Client: What surface of the target does the binder cover?

Consultant: A mostly helical face and a neighboring loop of a metallopeptidase family protein from Eubacteriales, mixing hydrophobic side chains with histidines and charged groups.

Client: Here is the target: MSELNFPSVEVIENILSEIIDEIPEPFFEGLNGGIILVESPKPHPQSQAQLPLYIMGEYVSNALGKQIKIYYGSFKKVHPDASLESLKALLKHTLIHEFTHHLEYRAGLRDLEIQDAKDLQHYKSKLKG

And the starting minibinder, of 86 residues: MEEERERWLELFKLFKRLVRAQGDEEERRRVEAEIMRVIESMGLSLDDPFVRFLALAAVQANPIYDPNSIEEEADEYLRRMRRRYQ

The two are predicted to dock like this:
Amino acid sequence: MSELNFPSVEVIENILSEIIDEIPEPFFEGLNGGIILVESPKPHPQSQAQLPLYIMGEYVSNALGKQIKIYYGSFKKVHPDASLESLKALLKHTLIHEFTHHLEYRAGLRDLEIQDAKDLQHYKSKLKG
Amino acid sequence: MEEERERWLELFKLFKRLVRAQGDEEERRRVEAEIMRVIESMGLSLDDPFVRFLALAAVQANPIYDPNSIEEEADEYLRRMRRRYQ
Repeated sequence: MSELNFPSVEVIENILSEIIDEIPEPFFEGLNGGIILVESPKPHPQSQAQLPLYIMGEYVSNALGKQIKIYYGSFKKVHPDASLESLKALLKHTLIHEFTHHLEYRAGLRDLEIQDAKDLQHYKSKLKG
Repeated sequence: MEEERERWLELFKLFKRLVRAQGDEEERRRVEAEIMRVIESMGLSLDDPFVRFLALAAVQANPIYDPNSIEEEADEYLRRMRRRYQ
């Protein structure tokens, strides 16, 4: 069963902690809400049943400031059978993706935000056909 | 301070230019030389994790890529520069 083989929240937290340790400290400036692991999956608001779309990570504002959320449940839904090696690479990709939003925000750039919008348009085009 | 922000911002933007210069040998060489100037002005080297992280971030902003290749692509840019400037 895929649930029995998928790593626990604690294992994923440890993997994320190792990745976070590789990020140079000055880049965390302004990320006052930190990086948190959310156990639940997060379906994309525009997800359709015939082609499910999940949010793997998110760069958001809250009362503390900017924050990165990584959705454990989304990884479990999308990659239930991933090897540990593949999962580490996927988690790293997601975390660096969200962290790049933070860097671009601080730099006054929007390249990744624009690319994310293009990727969503690709998803929508697949639904049409 | 603004000066600290501008130093890594300049380097980040240069790596983004380097990634975009694929196929343009003259632009690539110009950008690489400027990257080396900025790195040296910061007292860093191409082996510094600070520099590597910015290269990784710059590759992330590219269209469509394999998650497993992002580190390989970033490391290849740095490896090429190490061969040329070290």

Consultant: Every structure here is computed rather than measured, as is every gain, loss or tie. Replaced residues are the binder's, and the partners they touch are the target's.

Client: What happens with p.Phe50Ile and p.Leu54Met, in helix 3?

Consultant: Phe50 rests on Pro24, Pro26 and Phe27, and Leu54 on Phe27. Computed binding goes down. Met54 keeps its partner, but Ile50 reaches only Pro24, so thinner coverage of this patch may be the cost. The starting sequence remains the working design.

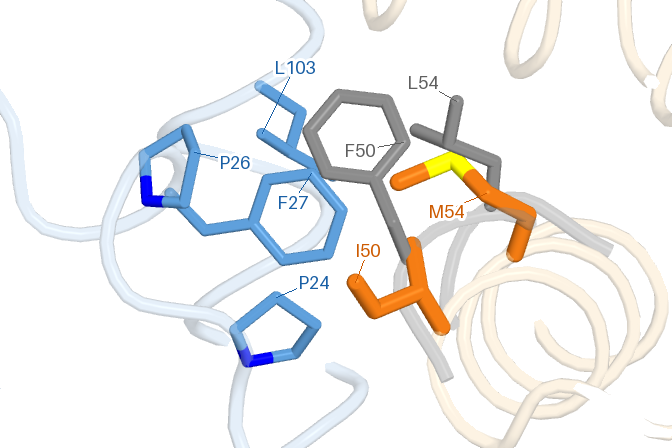
Replacements p.Phe50Ile and p.Leu54Met near Pro24, Pro26 and Phe27, with old side chains gray, new ones orange and target residues blue. Dashes in these pictures mark polar contacts in a single prediction; the text counts only contacts that most of the models share.

Client: And p.Met42Leu with p.Phe50Lys?

Consultant: Met42, in helix 2, has no stable partner, while Phe50 covers that same patch. The calculation favors this pair, which becomes the working design. Lys50 touches Pro24 and hydrogen-bonds to the backbone of Asp21 and Ile23. A long chain with a polar tip plausibly suits this loop, though Leu42, still without a partner, could contribute indirectly.

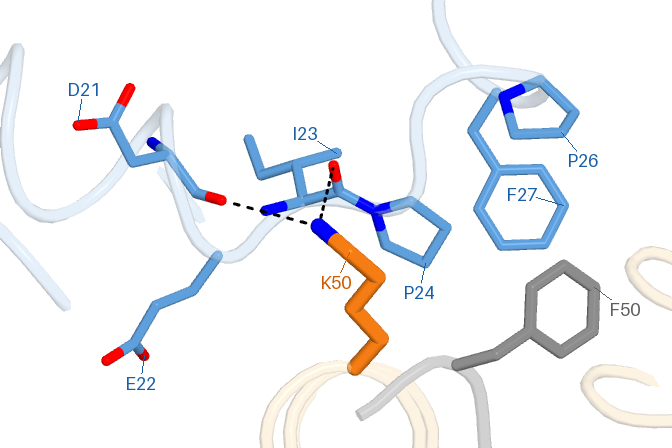
Replacement p.Phe50Lys beside Asp21, Ile23 and Pro24.

Client: How about p.Glu4Gln, p.Tyr65Ile and p.Pro67Leu?

Consultant: Glu4, in helix 1, grazes Pro26; loop residues Tyr65 and Pro67 make no lasting contact here. Predicted affinity falls sharply, so none is kept. Leu67 gains His93, the other two lack partners, and the binder's Lys50 loses its bond to Asp21. That hardly explains so large a drop; removing proline may loosen the binder's loop.

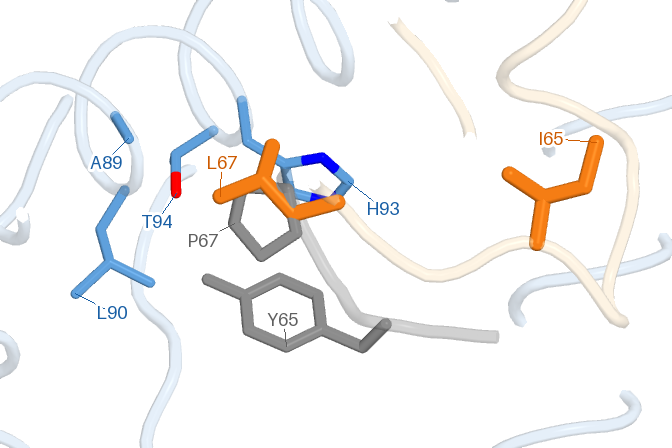
Replacements p.Pro67Leu and p.Tyr65Ile near Leu90 and His93.

Client: What do p.Arg5Asn and p.Gln60Val do?

Consultant: Arg5 touches Pro26 and forms a salt bridge with Glu29; Gln60, in helix 3, lies against Ile96, His97 and Thr100. This design scores below the working design and is dropped. Asn5 trades the salt bridge for a hydrogen bond, and both Val60 and the binder's Ala57 are left without Thr100. Those losses may add up in this setting.

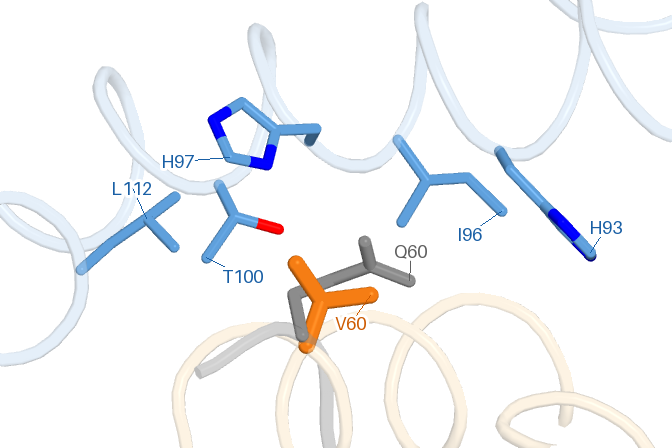
Replacement p.Gln60Val beside Ile96, His97 and Thr100.

Client: Suppose we take p.Lys16Gly, p.Arg20Lys and p.Pro67Ser?

Consultant: In helix 1, Lys16 forms salt bridges with Glu104 and Asp111 and touches Leu109, while Arg20 pairs with Asp111. Pro67 has no regular partner. Computed binding goes down, and the set is discarded. Lys20 preserves its bridge, but Gly16 and Ser67 hold nothing. Losing a positive charge beside two acids is a likely cause, and glycine also tends to weaken helices.

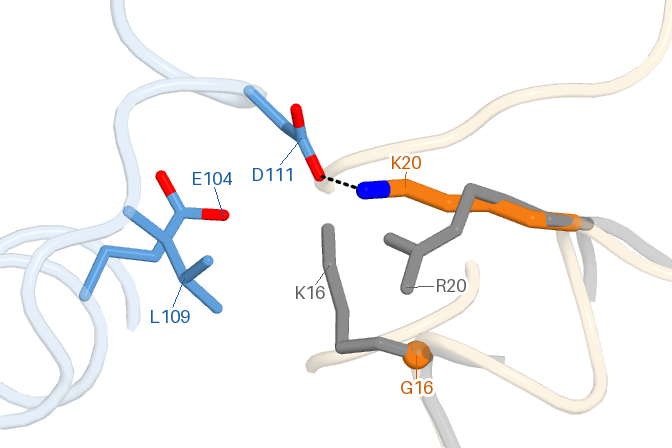
Replacements p.Lys16Gly and p.Arg20Lys near Glu104, Leu109 and Asp111.

Client: What about p.Phe12Ile with p.Phe53Val?

Consultant: Phe12, in helix 1, meets Leu103, Glu104 and Ala107. Phe53, in helix 3, nestles among Ile23, Pro24, Ile96 and Phe99. The calculation strongly disfavors the pair, so both rings stay. No reliable bound arrangement emerges, leaving new contacts unknown. Smaller, branched side chains probably underfill the hydrophobic center, though either replacement could be responsible.

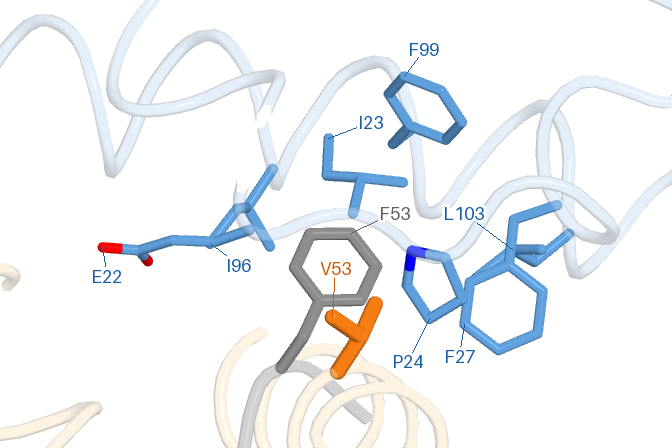
Replacement p.Phe53Val among Ile23, Pro24, Ile96 and Phe99.

Client: How do p.Arg5Asn, p.Trp8Leu and p.Ala57Asn fare together?

Consultant: Arg5 engages Pro26 and Glu29, Trp8 covers Pro24, Pro26 and Phe27, and Ala57 touches Thr100. Predicted affinity rises, and all three enter the working design. Asn57 hydrogen-bonds to the side chain and backbone of Thr100 and reaches Leu103. Asn5 bonds to Glu29, and Leu8 retains Pro26 and Phe27. The binder's Lys50 now shares those two but loses Asp21. The polar fit at Thr100 is an attractive explanation, although it is not isolated.

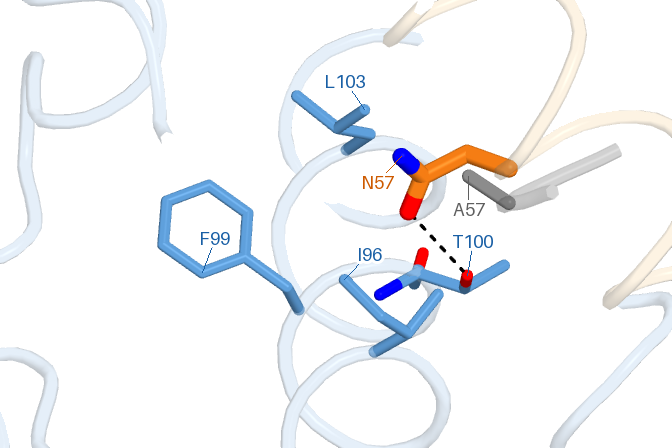
Replacement p.Ala57Asn beside Thr100 and Leu103.

Client: And p.Glu4Tyr, p.Arg20Asn and p.Gln60Leu?

Consultant: Glu4 has no firm contact, Arg20 pairs with Asp111, and Gln60 touches Ile96 and hydrogen-bonds to His97. Computed binding is essentially unchanged, so the working design stands. Tyr4 brushes Pro26, Asn20 gives up the salt bridge, and Leu60 loses the hydrogen bond while adding Leu112 to its neighbors. Extra hydrophobic contact may offset the polar losses.

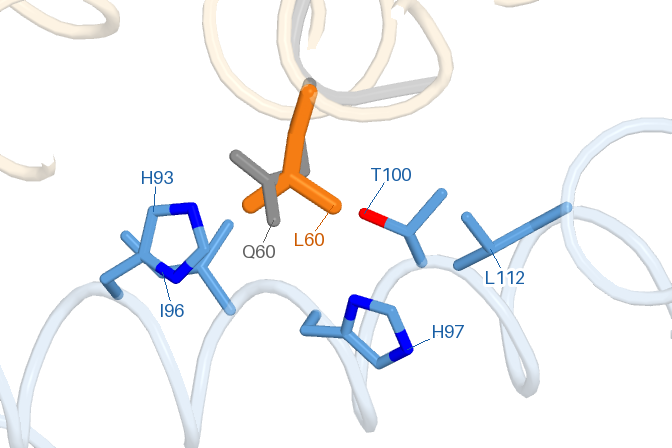
Replacement p.Gln60Leu near Ile96, His97 and Leu112.

Client: What comes of p.Phe53Ala with p.Leu56Val?

Consultant: Phe53 contacts Ile23, Pro24, Phe27, Ile96 and Phe99, and nearby Leu56 leans on Ile96. The design scores far below the working design and is set aside. The complex cannot be modelled with confidence. Both designs that shrink Phe53 share this result, suggesting its bulk matters, though each includes another replacement.

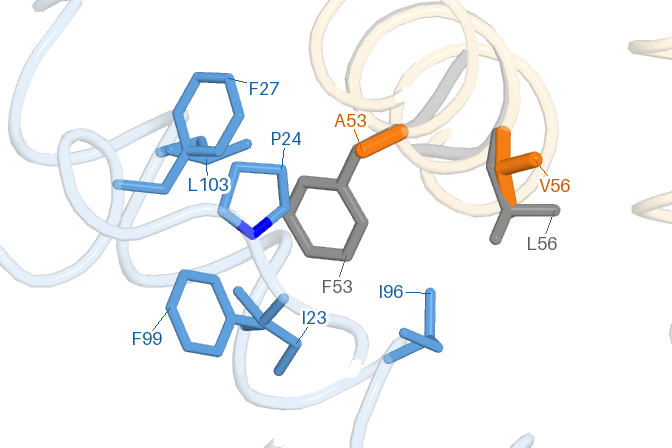
Replacements p.Phe53Ala and p.Leu56Val, overlaid on the earlier design's pose, near Phe27, Ile96 and Phe99.

Client: What of p.Asn57Leu and p.Val59Ala?

Consultant: Asn57 hydrogen-bonds to Thr100 and touches Leu103; Val59 makes no sustained contact. The calculation disfavors them, and neither is carried forward. Ala59 has no partner either, while Leu57 sits against Ile96 and Leu103. Leucine is about asparagine's size but cannot make those hydrogen bonds, which suggests polarity counts here.

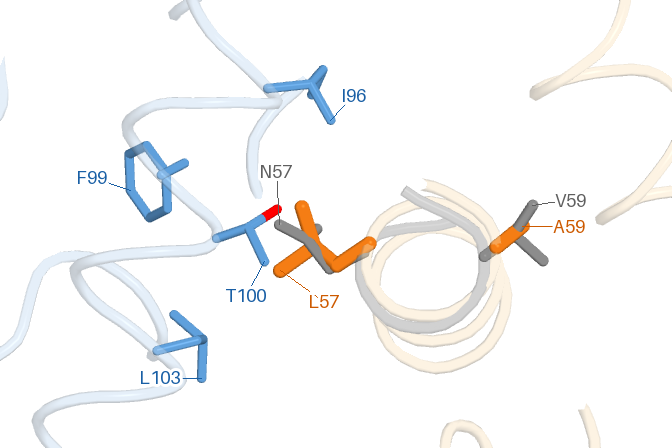
Replacements p.Asn57Leu and p.Val59Ala near Ile96, Thr100 and Leu103.

Client: And p.Lys50Trp with p.Asn57Ala?

Consultant: Lys50 lies across Pro24, Pro26 and Phe27, and Asn57 holds Thr100 and Leu103. Predicted affinity falls steeply, leaving the working design as it is. Trp50 misses Phe27, Ala57 only skims its partners, and the binder's Gln60 loses its bond to His97. Loosening two parts of the interface at once may explain the size of the drop.

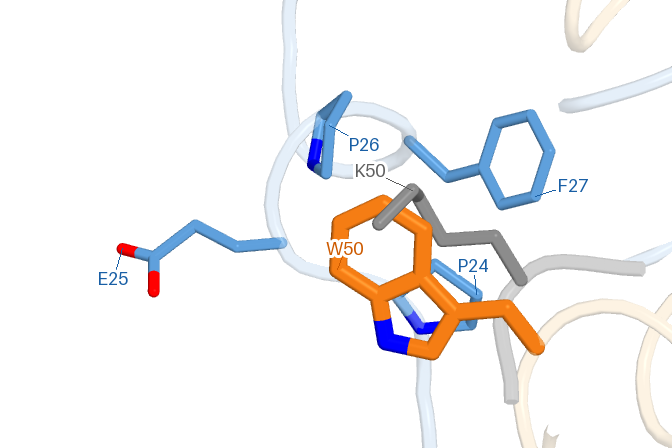
Replacement p.Lys50Trp beside Pro24, Pro26 and Phe27.

Client: Where do p.Gln60Val and p.Ile64Asp lead?

Consultant: Gln60 touches Ile96 and hydrogen-bonds to His97, while Ile64, in the loop, has no steady partner. Computed binding goes up, making this the working design. Val60 fits against Ile96, His97 and Thr100, and the binder's Glu71 meets Lys92. Asp64 stays unpaired. Valine missed Thr100 in the earlier design with Ala57, so its value may depend on its neighbors, or the gain may come indirectly from Asp64.

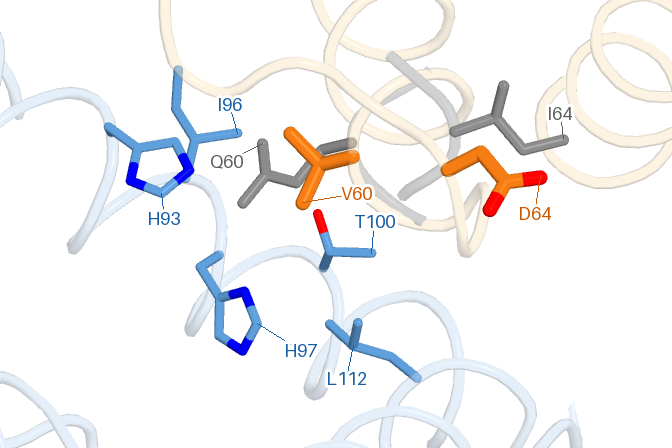
Replacements p.Gln60Val and p.Ile64Asp near Ile96, His97 and Thr100.

Client: How about p.Leu9Thr and p.Leu54Phe?

Consultant: Leu9, in helix 1, rests against Arg106, and Leu54 against Phe27. This pair scores below the working design and is not adopted. Thr9 shifts to Ala107 and Phe54 keeps Phe27, but the binder's Leu8 loses Pro26 and Phe27. The larger ring may crowd that shared patch, or threonine may seat helix 1 differently.

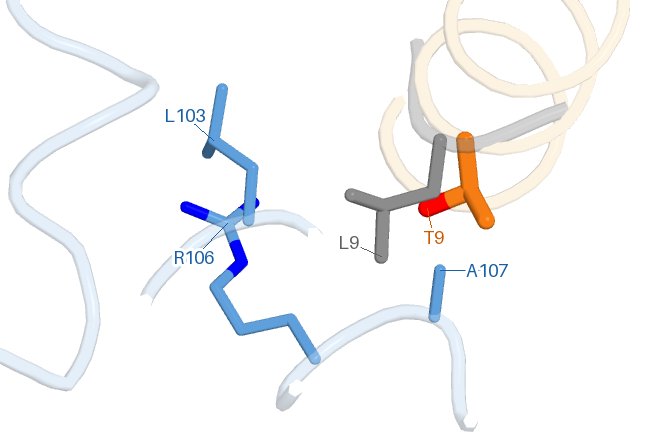
Replacement p.Leu9Thr near Arg106 and Ala107.

Client: What happens with p.Lys50Ile, p.Leu54Val and p.Tyr65Arg?

Consultant: Lys50 spans Pro24, Pro26 and Phe27, Leu54 touches Phe27, and Tyr65 by now hydrogen-bonds to His93 and His97. Predicted affinity falls, so the old residues remain. Val54 retains Phe27, Ile50 loses Pro26, and Arg65 finds no partner. Giving up the histidine bonds and some loop coverage could each contribute.

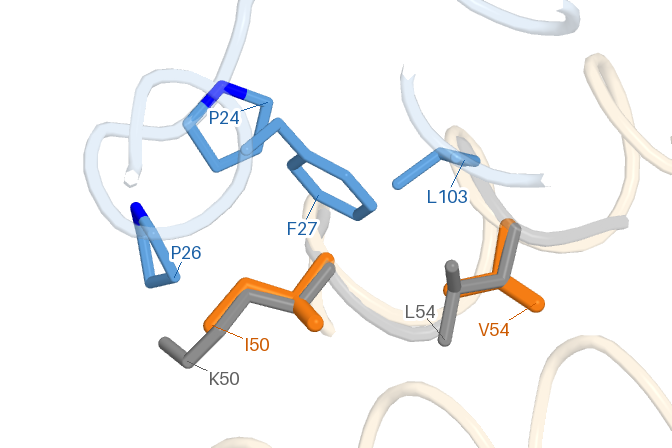
Replacements p.Lys50Ile and p.Leu54Val beside Pro24, Pro26 and Phe27.

Client: And p.Leu9Tyr with p.Leu56Phe?

Consultant: Leu9 meets Arg106, while Leu56 only just reaches Ile96. The calculation disfavors this design by a wide margin, and it is left behind. Yet Tyr9 contacts Leu103, Arg106 and Ala107, hydrogen-bonding to Arg106, and Phe56 touches Lys92 and Ile96. Elsewhere, the binder's Leu8 loses Pro26 and its Val60 loses Thr100. The contacts do not readily explain the result; the added bulk may disturb the fit.

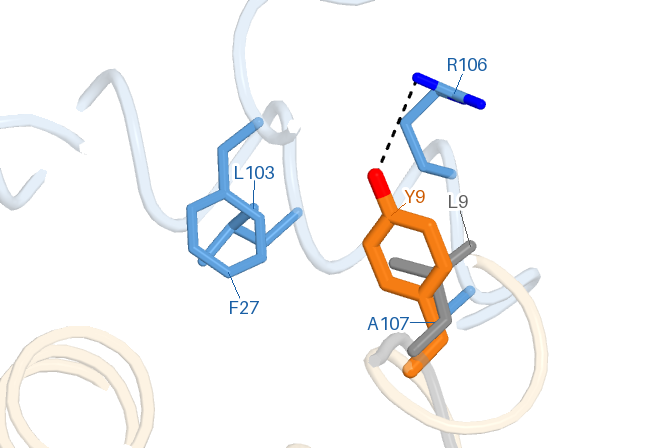
Replacement p.Leu9Tyr near Leu103, Arg106 and Ala107.

Client: What do p.Phe53Trp and p.Val60Tyr give?

Consultant: Phe53 sits among Ile23, Pro24, Phe27 and Phe99, and Val60 against Ile96, His97 and Thr100. Computed binding goes down, so neither is retained. Trp53 keeps its neighbors and adds Ile96, while Tyr60 exchanges Thr100 for His93. These larger rings may exceed the available room, though their effects cannot be separated.

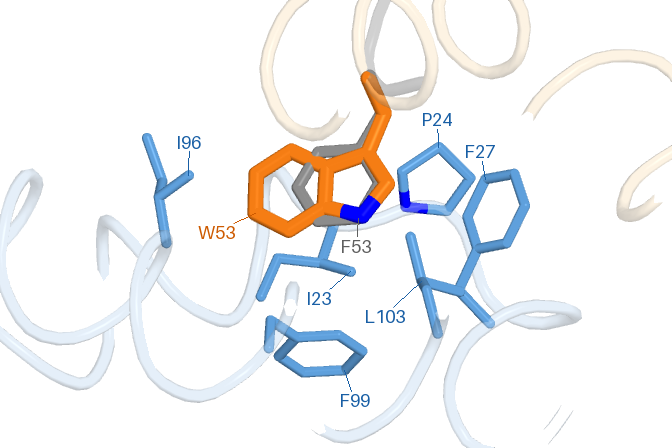
Replacement p.Phe53Trp among Ile23, Pro24, Phe27, Ile96 and Phe99.

Client: Which design comes out best overall?

Consultant: The one carrying p.Arg5Asn, p.Trp8Leu, p.Met42Leu, p.Phe50Lys, p.Ala57Asn, p.Gln60Val and p.Ile64Asp. Its computed binding is far above that of the start, and its interface is predicted with confidence.

Its sequence is: MEEENERLLELFKLFKRLVRAQGDEEERRRVEAEIMRVIESLGLSLDDPKVRFLALNAVVANPDYDPNSIEEEADEYLRRMRRRYQ

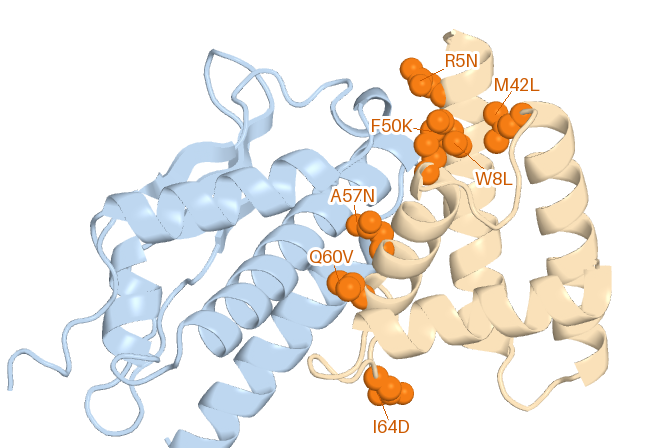
The whole final complex, with the target pale blue, the binder pale orange and side chains that differ from the start as orange spheres.

Client: So what does this target want from a binder?

Consultant: The predictions favor a hydrophobic center with well-placed polar partners around it. On the binder, that means Phe53 against Ile23, Pro24, Phe27 and Phe99, and Phe12 against Leu103 and Glu104. Leu8, Leu54 and the long chain of Lys50 cover the target's loop and Phe27. Asn57 supplies hydrogen bonds to Thr100, with compact Val60 alongside, and Tyr65 bonds to His93 and His97. The binder's charges are complementary, with Lys16 facing Glu104 and Asp111, and Glu71 facing Lys92.

The predictions argue against shrinking the two central phenylalanines, removing the polar groups at binder positions 16, 57 and 65, or adding bulky rings at 9, 54, 56 and 60. Since the replacements all come in combinations, these preferences are inferences about each position.